# Editing a minibinder against a bacterial polyhydroxyalkanoic acid system protein

The surface this binder covers is mostly helical, rich in lysine, leucine and isoleucine, and bordered by loops and part of a strand. It belongs to a bacterial polyhydroxyalkanoic acid system protein, of which the sequence here may be a single domain.

Target sequence: MDLSVNYNKATSKSEAYELAKAQITPEYVDKFNVKADISYNEAAHSMEATGKGFTLSLKFEDDRCDVSLKLSMLLKPLKKKILGTIEKKLEKNV

Starting binder: SEEAQAAEDKRLVGQIAELLDVILAKIDEIVERMESEGASPEDISRFKSSAIDAIFGAVYSLAAGRATPKETLERLQAFLAELRQ

Computed backbone of the complex, before any changes:
Amino acid sequence: MDLSVNYNKATSKSEAYELAKAQITPEYVDKFNVKADISYNEAAHSMEATGKGFTLSLKFEDDRCDVSLKLSMLLKPLKKKILGTIEKKLEKNV
Amino acid sequence: SEEAQAAEDKRLVGQIAELLDVILAKIDEIVERMESEGASPEDISRFKSSAIDAIFGAVYSLAAGRATPKETLERLQAFLAELRQ
């Protein structure tokens, strides 16, 4: 676990999960061509995005979202920057 | 050669990391200017969201293997140029 974001809008993990999922609109996923790379687990309130050089996991807990980012050796210098971007998006939306 | 390409890609990723610092600082500068000019909180929020999405999209495409380091660097350089206008 690399980052934890407390909820600002959501009052439950189910609500937070749905708020985050709603941000993945058809326009957003088409813009980034990420639709095929994302798996959702409704029962676990988790999402996982995978690519050739990364795995991003979101796990929604009662009062926070826990974020894990695994990067290939080549991309490690970008880890803090990517996590910062993810944190800002989550703070705005959950 | 494969070794030469791997070394170049590593160098380019380092340049991407540095460029992201510059872009983030420029975004902060623009927000400060918008505040000083009396821009609405809604306009500032929309700008921040749009800028973060642009950065995230470029870096995600690189991480997913859908863009090369060189393409990513060029995309971020173009974005910085837009911010400077």

The binder has 85 residues and meets the target mainly through helices 1 and 2. Each round edits the incumbent, the best design so far. All structures and outcomes here are computed predictions, not measurements.

## Round 1: A17D

Binder Ala17, in helix 1, only grazes target Pro77, Leu78 and Lys81. If A17D goes ahead, the incumbent is predicted to be outperformed by a wide margin. Asp17 rests against Leu78 and forms a salt bridge with Lys81, so the gain probably comes from giving that lysine a polar partner. The edit is carried forward.

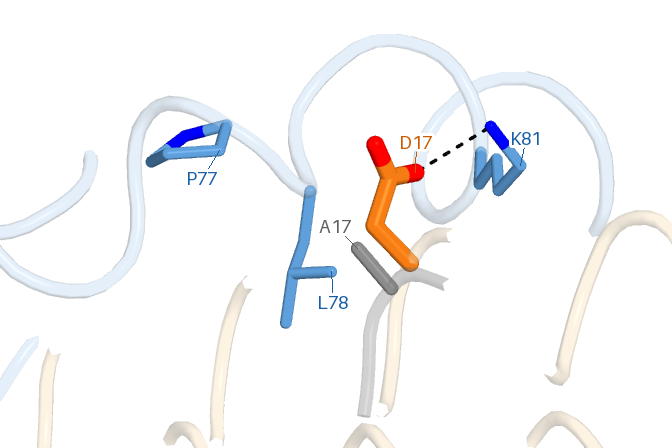
A17D beside target Pro77, Leu78 and Lys81, with the old side chain gray, the new one orange and target residues blue. Each close-up shows one of several predicted models, with close polar atoms joined by dashes; the text follows the consensus of the predictions, so the two can differ.

## Round 2: A64G

Binder Ala64, late in helix 2, lightly brushes target Gly51, Lys52 and Phe54. A64G yields a binder expected to grip far less firmly than the incumbent. The variant has no reliable placement on the target. Glycine removes the methyl group and frees the backbone, which may fray the helix end. Ala64 stays.

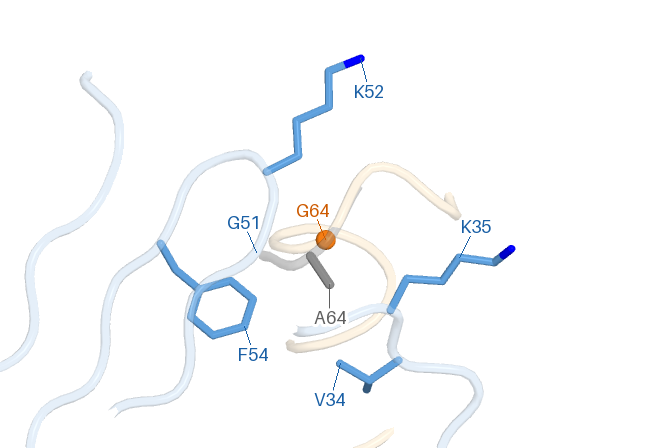
A64G with target Val34, Lys35, Gly51, Lys52 and Phe54.

## Round 3: L20A and L24P

In binder helix 1, Leu20 lies against target Lys81, while Leu24 makes no lasting target contact. Versus the incumbent, the L20A and L24P variant is predicted to bind far worse. Its bound position is uncertain. Alanine could give up packing and proline could kink the helix, but their effects cannot be separated. Neither is kept.

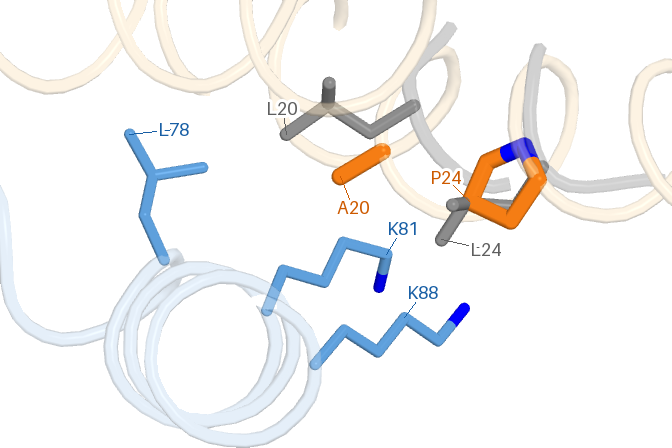
L20A and L24P laid onto the earlier design's pose, with target Leu78, Lys81 and Lys88.

## Round 4: L62P

Binder Leu62, in helix 2, makes a hydrophobic contact with target Leu75. Swapping in L62P leaves a much weaker predicted binder. No dependable complex emerges. Losing the leucine probably costs that contact, and proline may also disturb the helix because it lacks a backbone amide hydrogen. The incumbent stands.

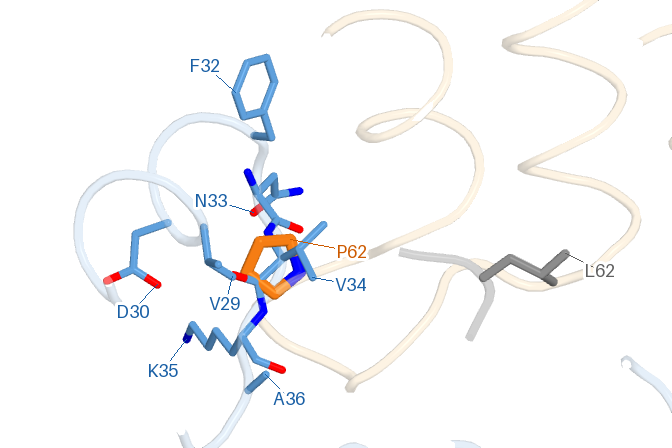
L62P laid onto the earlier design's pose, with target residues including Phe32, Asn33, Val34 and Lys35.

## Round 5: V13L

Binder Val13, in helix 1, nestles among target Leu74, Pro77 and Leu78. What V13L does is sharply reduce predicted binding. The variant cannot be placed with confidence. Leucine is also hydrophobic but reaches farther, so it may overfill a site that fits valine. Val13 stays.

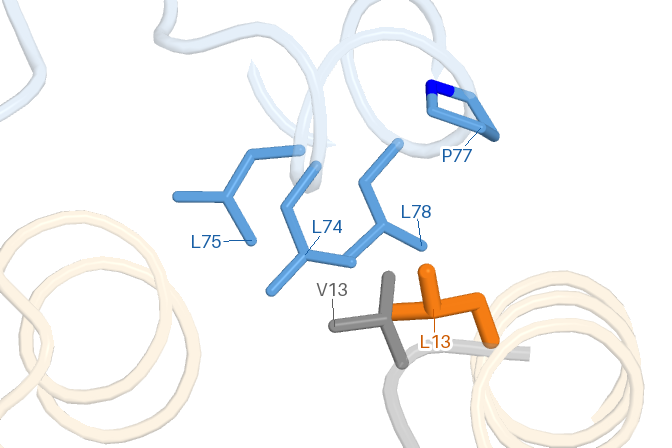
V13L among target Leu74, Leu75, Pro77 and Leu78.

## Round 6: K10A

Binder Lys10, in helix 1, just reaches target Leu74. Following K10A, the binder is expected to bind about as strongly as before. Ala10 is similarly marginal, suggesting that this side chain contributes little. Elsewhere, binder Ala64 gains contact with target Val34, while binder Ser45 loses its hydrogen bond to target Lys92 and binder Tyr60 leaves target Ala36. The edit is not kept.

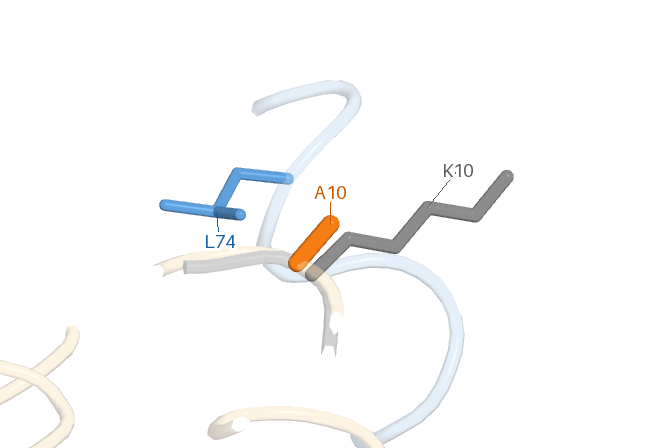
K10A near target Leu74.

## Round 7: D21L

Binder Asp21, in helix 1, lies against target Lys81 and forms a salt bridge with it. If D21L goes ahead, the incumbent remains by far the better predicted binder. No trustworthy pose results. Leucine cannot pair with the lysine's charge, which likely explains the loss. Asp21 stays.

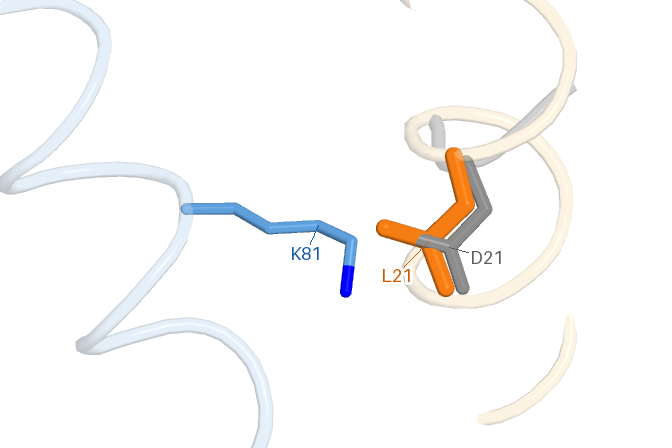
D21L laid onto the earlier design's pose, with target Lys81.

## Round 8: D17L and A63S

Binder Asp17, in helix 1, touches target Leu78 and pairs with Lys81. Binder Ala63, in helix 2, sits against target Phe54 and shares a backbone hydrogen bond with Gly53. Together, D17L and A63S yield a binder predicted to grip far less firmly than the incumbent. Its contacts are unresolved. Removing a partner for Lys81 or putting a hydroxyl against Phe54 could each be responsible. Both edits are dropped.

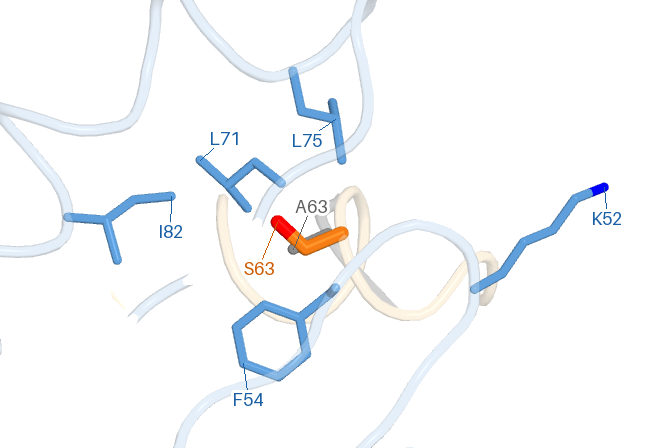
A63S with target Lys52, Phe54, Leu71, Leu75 and Ile82.

## Round 9: I52N

Binder Ile52, in helix 2, leans on target Lys88 and Lys89. Versus the incumbent, I52N is predicted to bind better. Asn52 contacts target Thr85 and Lys88 and hydrogen-bonds to the Thr85 backbone. An amide seems to suit this polar stretch, offering a bond that isoleucine's side chain cannot make. I52N joins A17D in the incumbent.

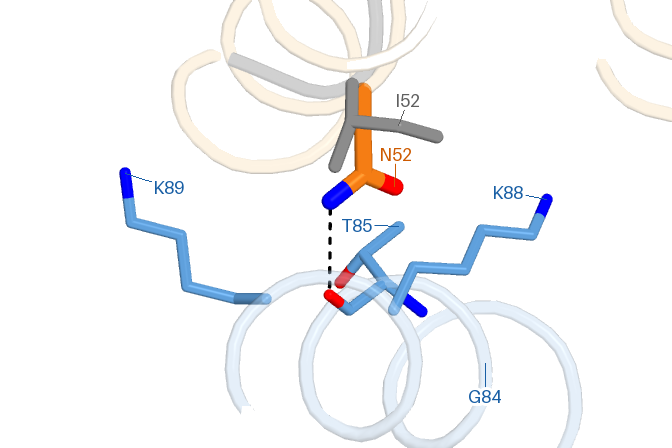
I52N with target Gly84, Thr85, Lys88 and Lys89.

## Round 10: L62Q

Binder Leu62 still meets target Leu75 from helix 2. Swapping in L62Q is expected to leave a far weaker binder. The complex is too uncertain to read. Glutamine, unlike proline, sits comfortably in helices, so the results at this position together point to a need for hydrophobic contact. Leu62 stays.

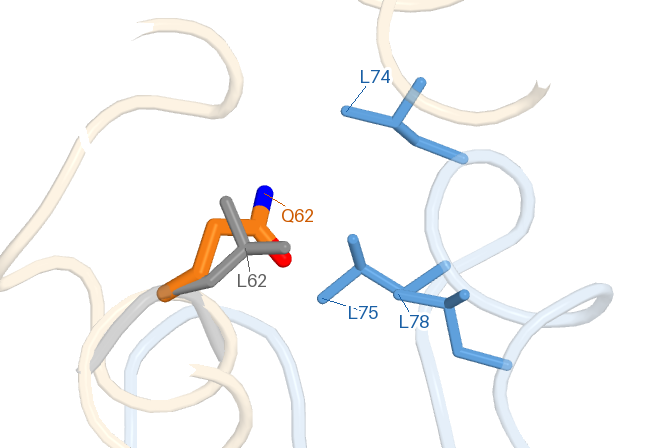
L62Q laid onto the earlier design's pose, with target Leu74, Leu75 and Leu78.

## Round 11: I16K

Binder Ile16, in helix 1, presses against target Leu78. The effect of I16K is a large drop in computed binding. No convincing bound arrangement appears. Lysine probably brings a charge into a hydrophobic contact, on a target surface already rich in positive groups. The incumbent stands.

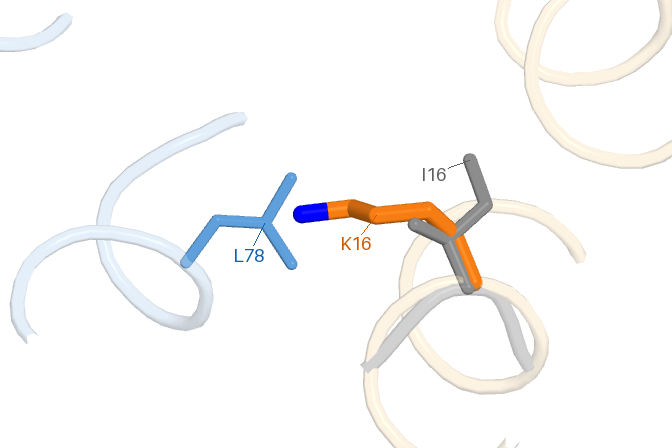
I16K laid onto the earlier design's pose, with target Leu78.

## Round 12: Y60M and A64S

In binder helix 2, Tyr60 covers target Val34 and Phe54, while Ala64 skims Gly51, Lys52 and Phe54. Following Y60M and A64S, the binder is predicted to bind more strongly.

Met60 keeps the Phe54 contact, and Ser64 meets target Val34 and Lys35, hydrogen-bonding to the Lys35 backbone. Binder Leu24 also reaches target Lys81, and binder Arg66 gains a hydrogen bond to target Asn33. The slimmer methionine may let serine approach the loop, but neither edit can be credited alone. Both are carried forward.

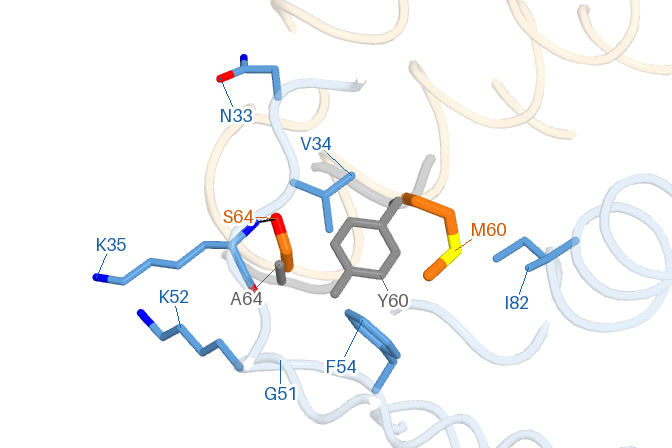
Y60M and A64S with target residues including Asn33, Val34, Lys35 and Phe54.

## Round 13: L20R

Binder Leu20, in helix 1, runs alongside target Lys81. If L20R goes ahead, the incumbent is expected to remain much the better binder. The variant finds no reliable pose. Arginine may repel the lysine and, like the earlier alanine, probably sacrifices leucine's nonpolar packing. Leu20 stays.

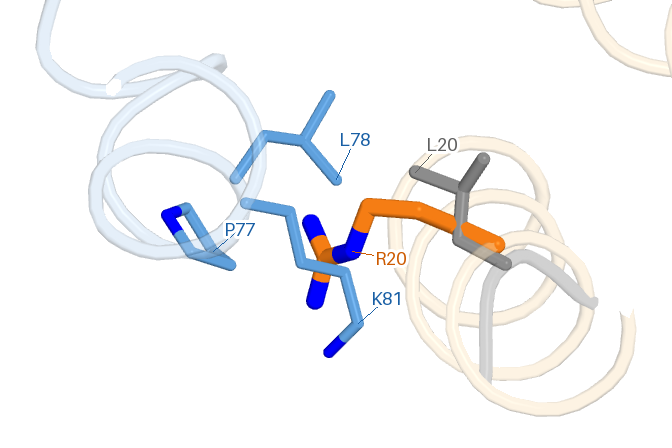
L20R laid onto the earlier design's pose, with target Pro77, Leu78 and Lys81.

## Round 14: E32R

Binder Glu32, in helix 1, has no persistent contact with the target. E32R yields a binder predicted to grip about as firmly as the incumbent. Arg32 also stays clear of the target, which is probably why the charge reversal is tolerated. The edit is not kept.

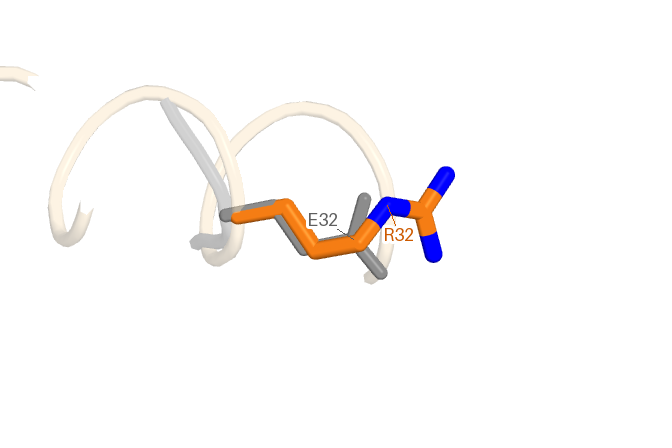
E32R, with no target residue close enough to be drawn.

## Round 15: D17S and D53N

Binder Asp17, in helix 1, touches target Leu78 and forms a salt bridge with Lys81. Binder Asp53, in helix 2, touches target Phe32 and forms a salt bridge with Lys89. Versus the incumbent, the D17S and D53N variant is predicted to bind about equally well.

Ser17 hydrogen-bonds to Lys81, and Asn53 hydrogen-bonds to Lys89 while staying against Phe32. Binder Arg66 gains contact with target Lys35, and binder Leu24 loses Lys81. Neutral hydrogen bonds apparently can stand in for these salt bridges, at least in combination. The incumbent keeps both aspartates.

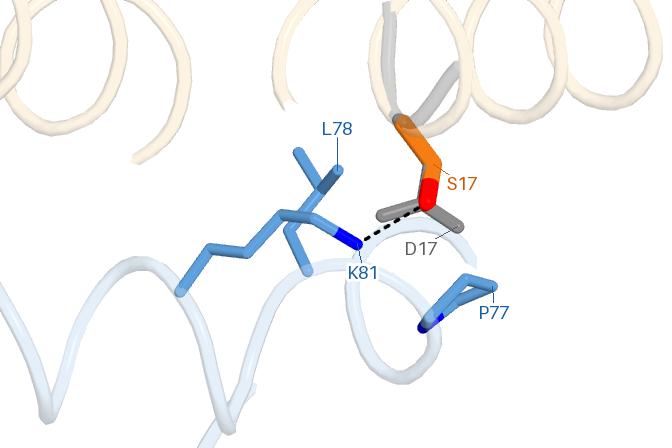
D17S beside target Pro77, Leu78 and Lys81.

## Round 16: V59L

Binder Val59, in helix 2, sits against target Ile82. Swapping in V59L leaves predicted binding about the same. Leu59 touches target Lys81 as well as Ile82, and binder Arg66 picks up target Lys35. There seems to be room for leucine, though the added contacts bring no evident benefit. Val59 stays.

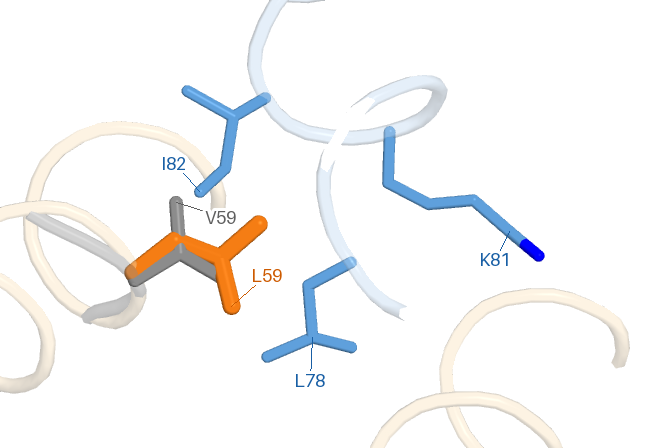
V59L with target Leu78, Lys81 and Ile82.

## Round 17: F56D and M60E

In binder helix 2, Phe56 lies among target Phe32, Thr85, Ile86 and Lys89, and Met60 rests on target Phe54. What F56D and M60E do together is greatly reduce predicted binding.

Asp56 stays against Thr85 and Lys89, adding a hydrogen bond and a salt bridge respectively, but loses Phe32 and Ile86. Glu60 leaves Phe54 for target Val34 and a hydrogen bond to target Tyr28. Binder Arg66 meets the like-charged target Lys35, and binder Asp9, Leu24 and Ser49 lose their target packing. The new polar bonds probably cannot repay the lost hydrophobic burial, though neither edit is tested alone. Both are dropped.

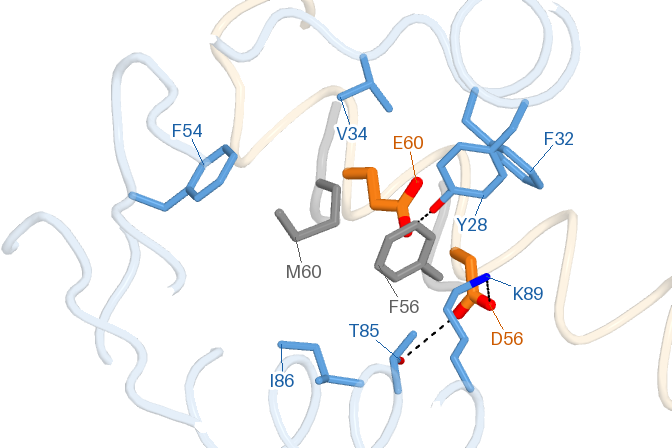
F56D and M60E with target Tyr28, Phe32, Val34, Phe54, Thr85, Ile86 and Lys89.

## The final design: A17D, I52N, Y60M and A64S

The best design overall is the incumbent from round 12. It is predicted to bind far better than the start, and its interface is modelled with confidence.

Final sequence: SEEAQAAEDKRLVGQIDELLDVILAKIDEIVERMESEGASPEDISRFKSSANDAIFGAVMSLASGRATPKETLERLQAFLAELRQ

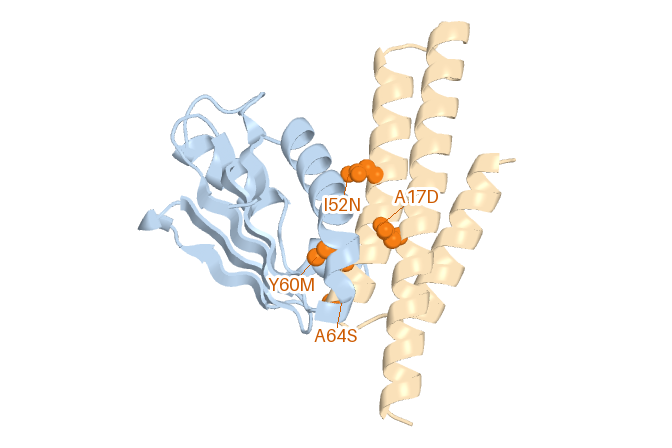
The whole final complex, with the target pale blue, the binder pale orange and the side chains changed by A17D, I52N, Y60M and A64S as orange spheres.

## What this target wants from a binder

The predictions favor hydrophobic side chains against target Leu74, Leu75, Pro77 and Leu78, supplied by binder Val13, Ile16 and Leu62. Binder Phe56, Val59, Met60 and Ala63 extend that cover over target Phe32, Phe54, Ile82 and Ile86. Tolerance for size is local: leucine can replace binder Val59 but not Val13.

Around target Lys81, they favor binder Leu20 for packing, Asp21 for charge pairing and a polar partner at position 17, either aspartate or, as tested alongside D53N, serine. They also favor small polar residues that reach the target's backbone: binder Asn52 at target Thr85, and binder Ser64, tested together with Met60, at target Lys35.

The predictions argue against charged or polar replacements at binder positions 16, 20 and 62, paired acids at 56 and 60, leucine at 21, glycine at 64, and proline within the contacting helices.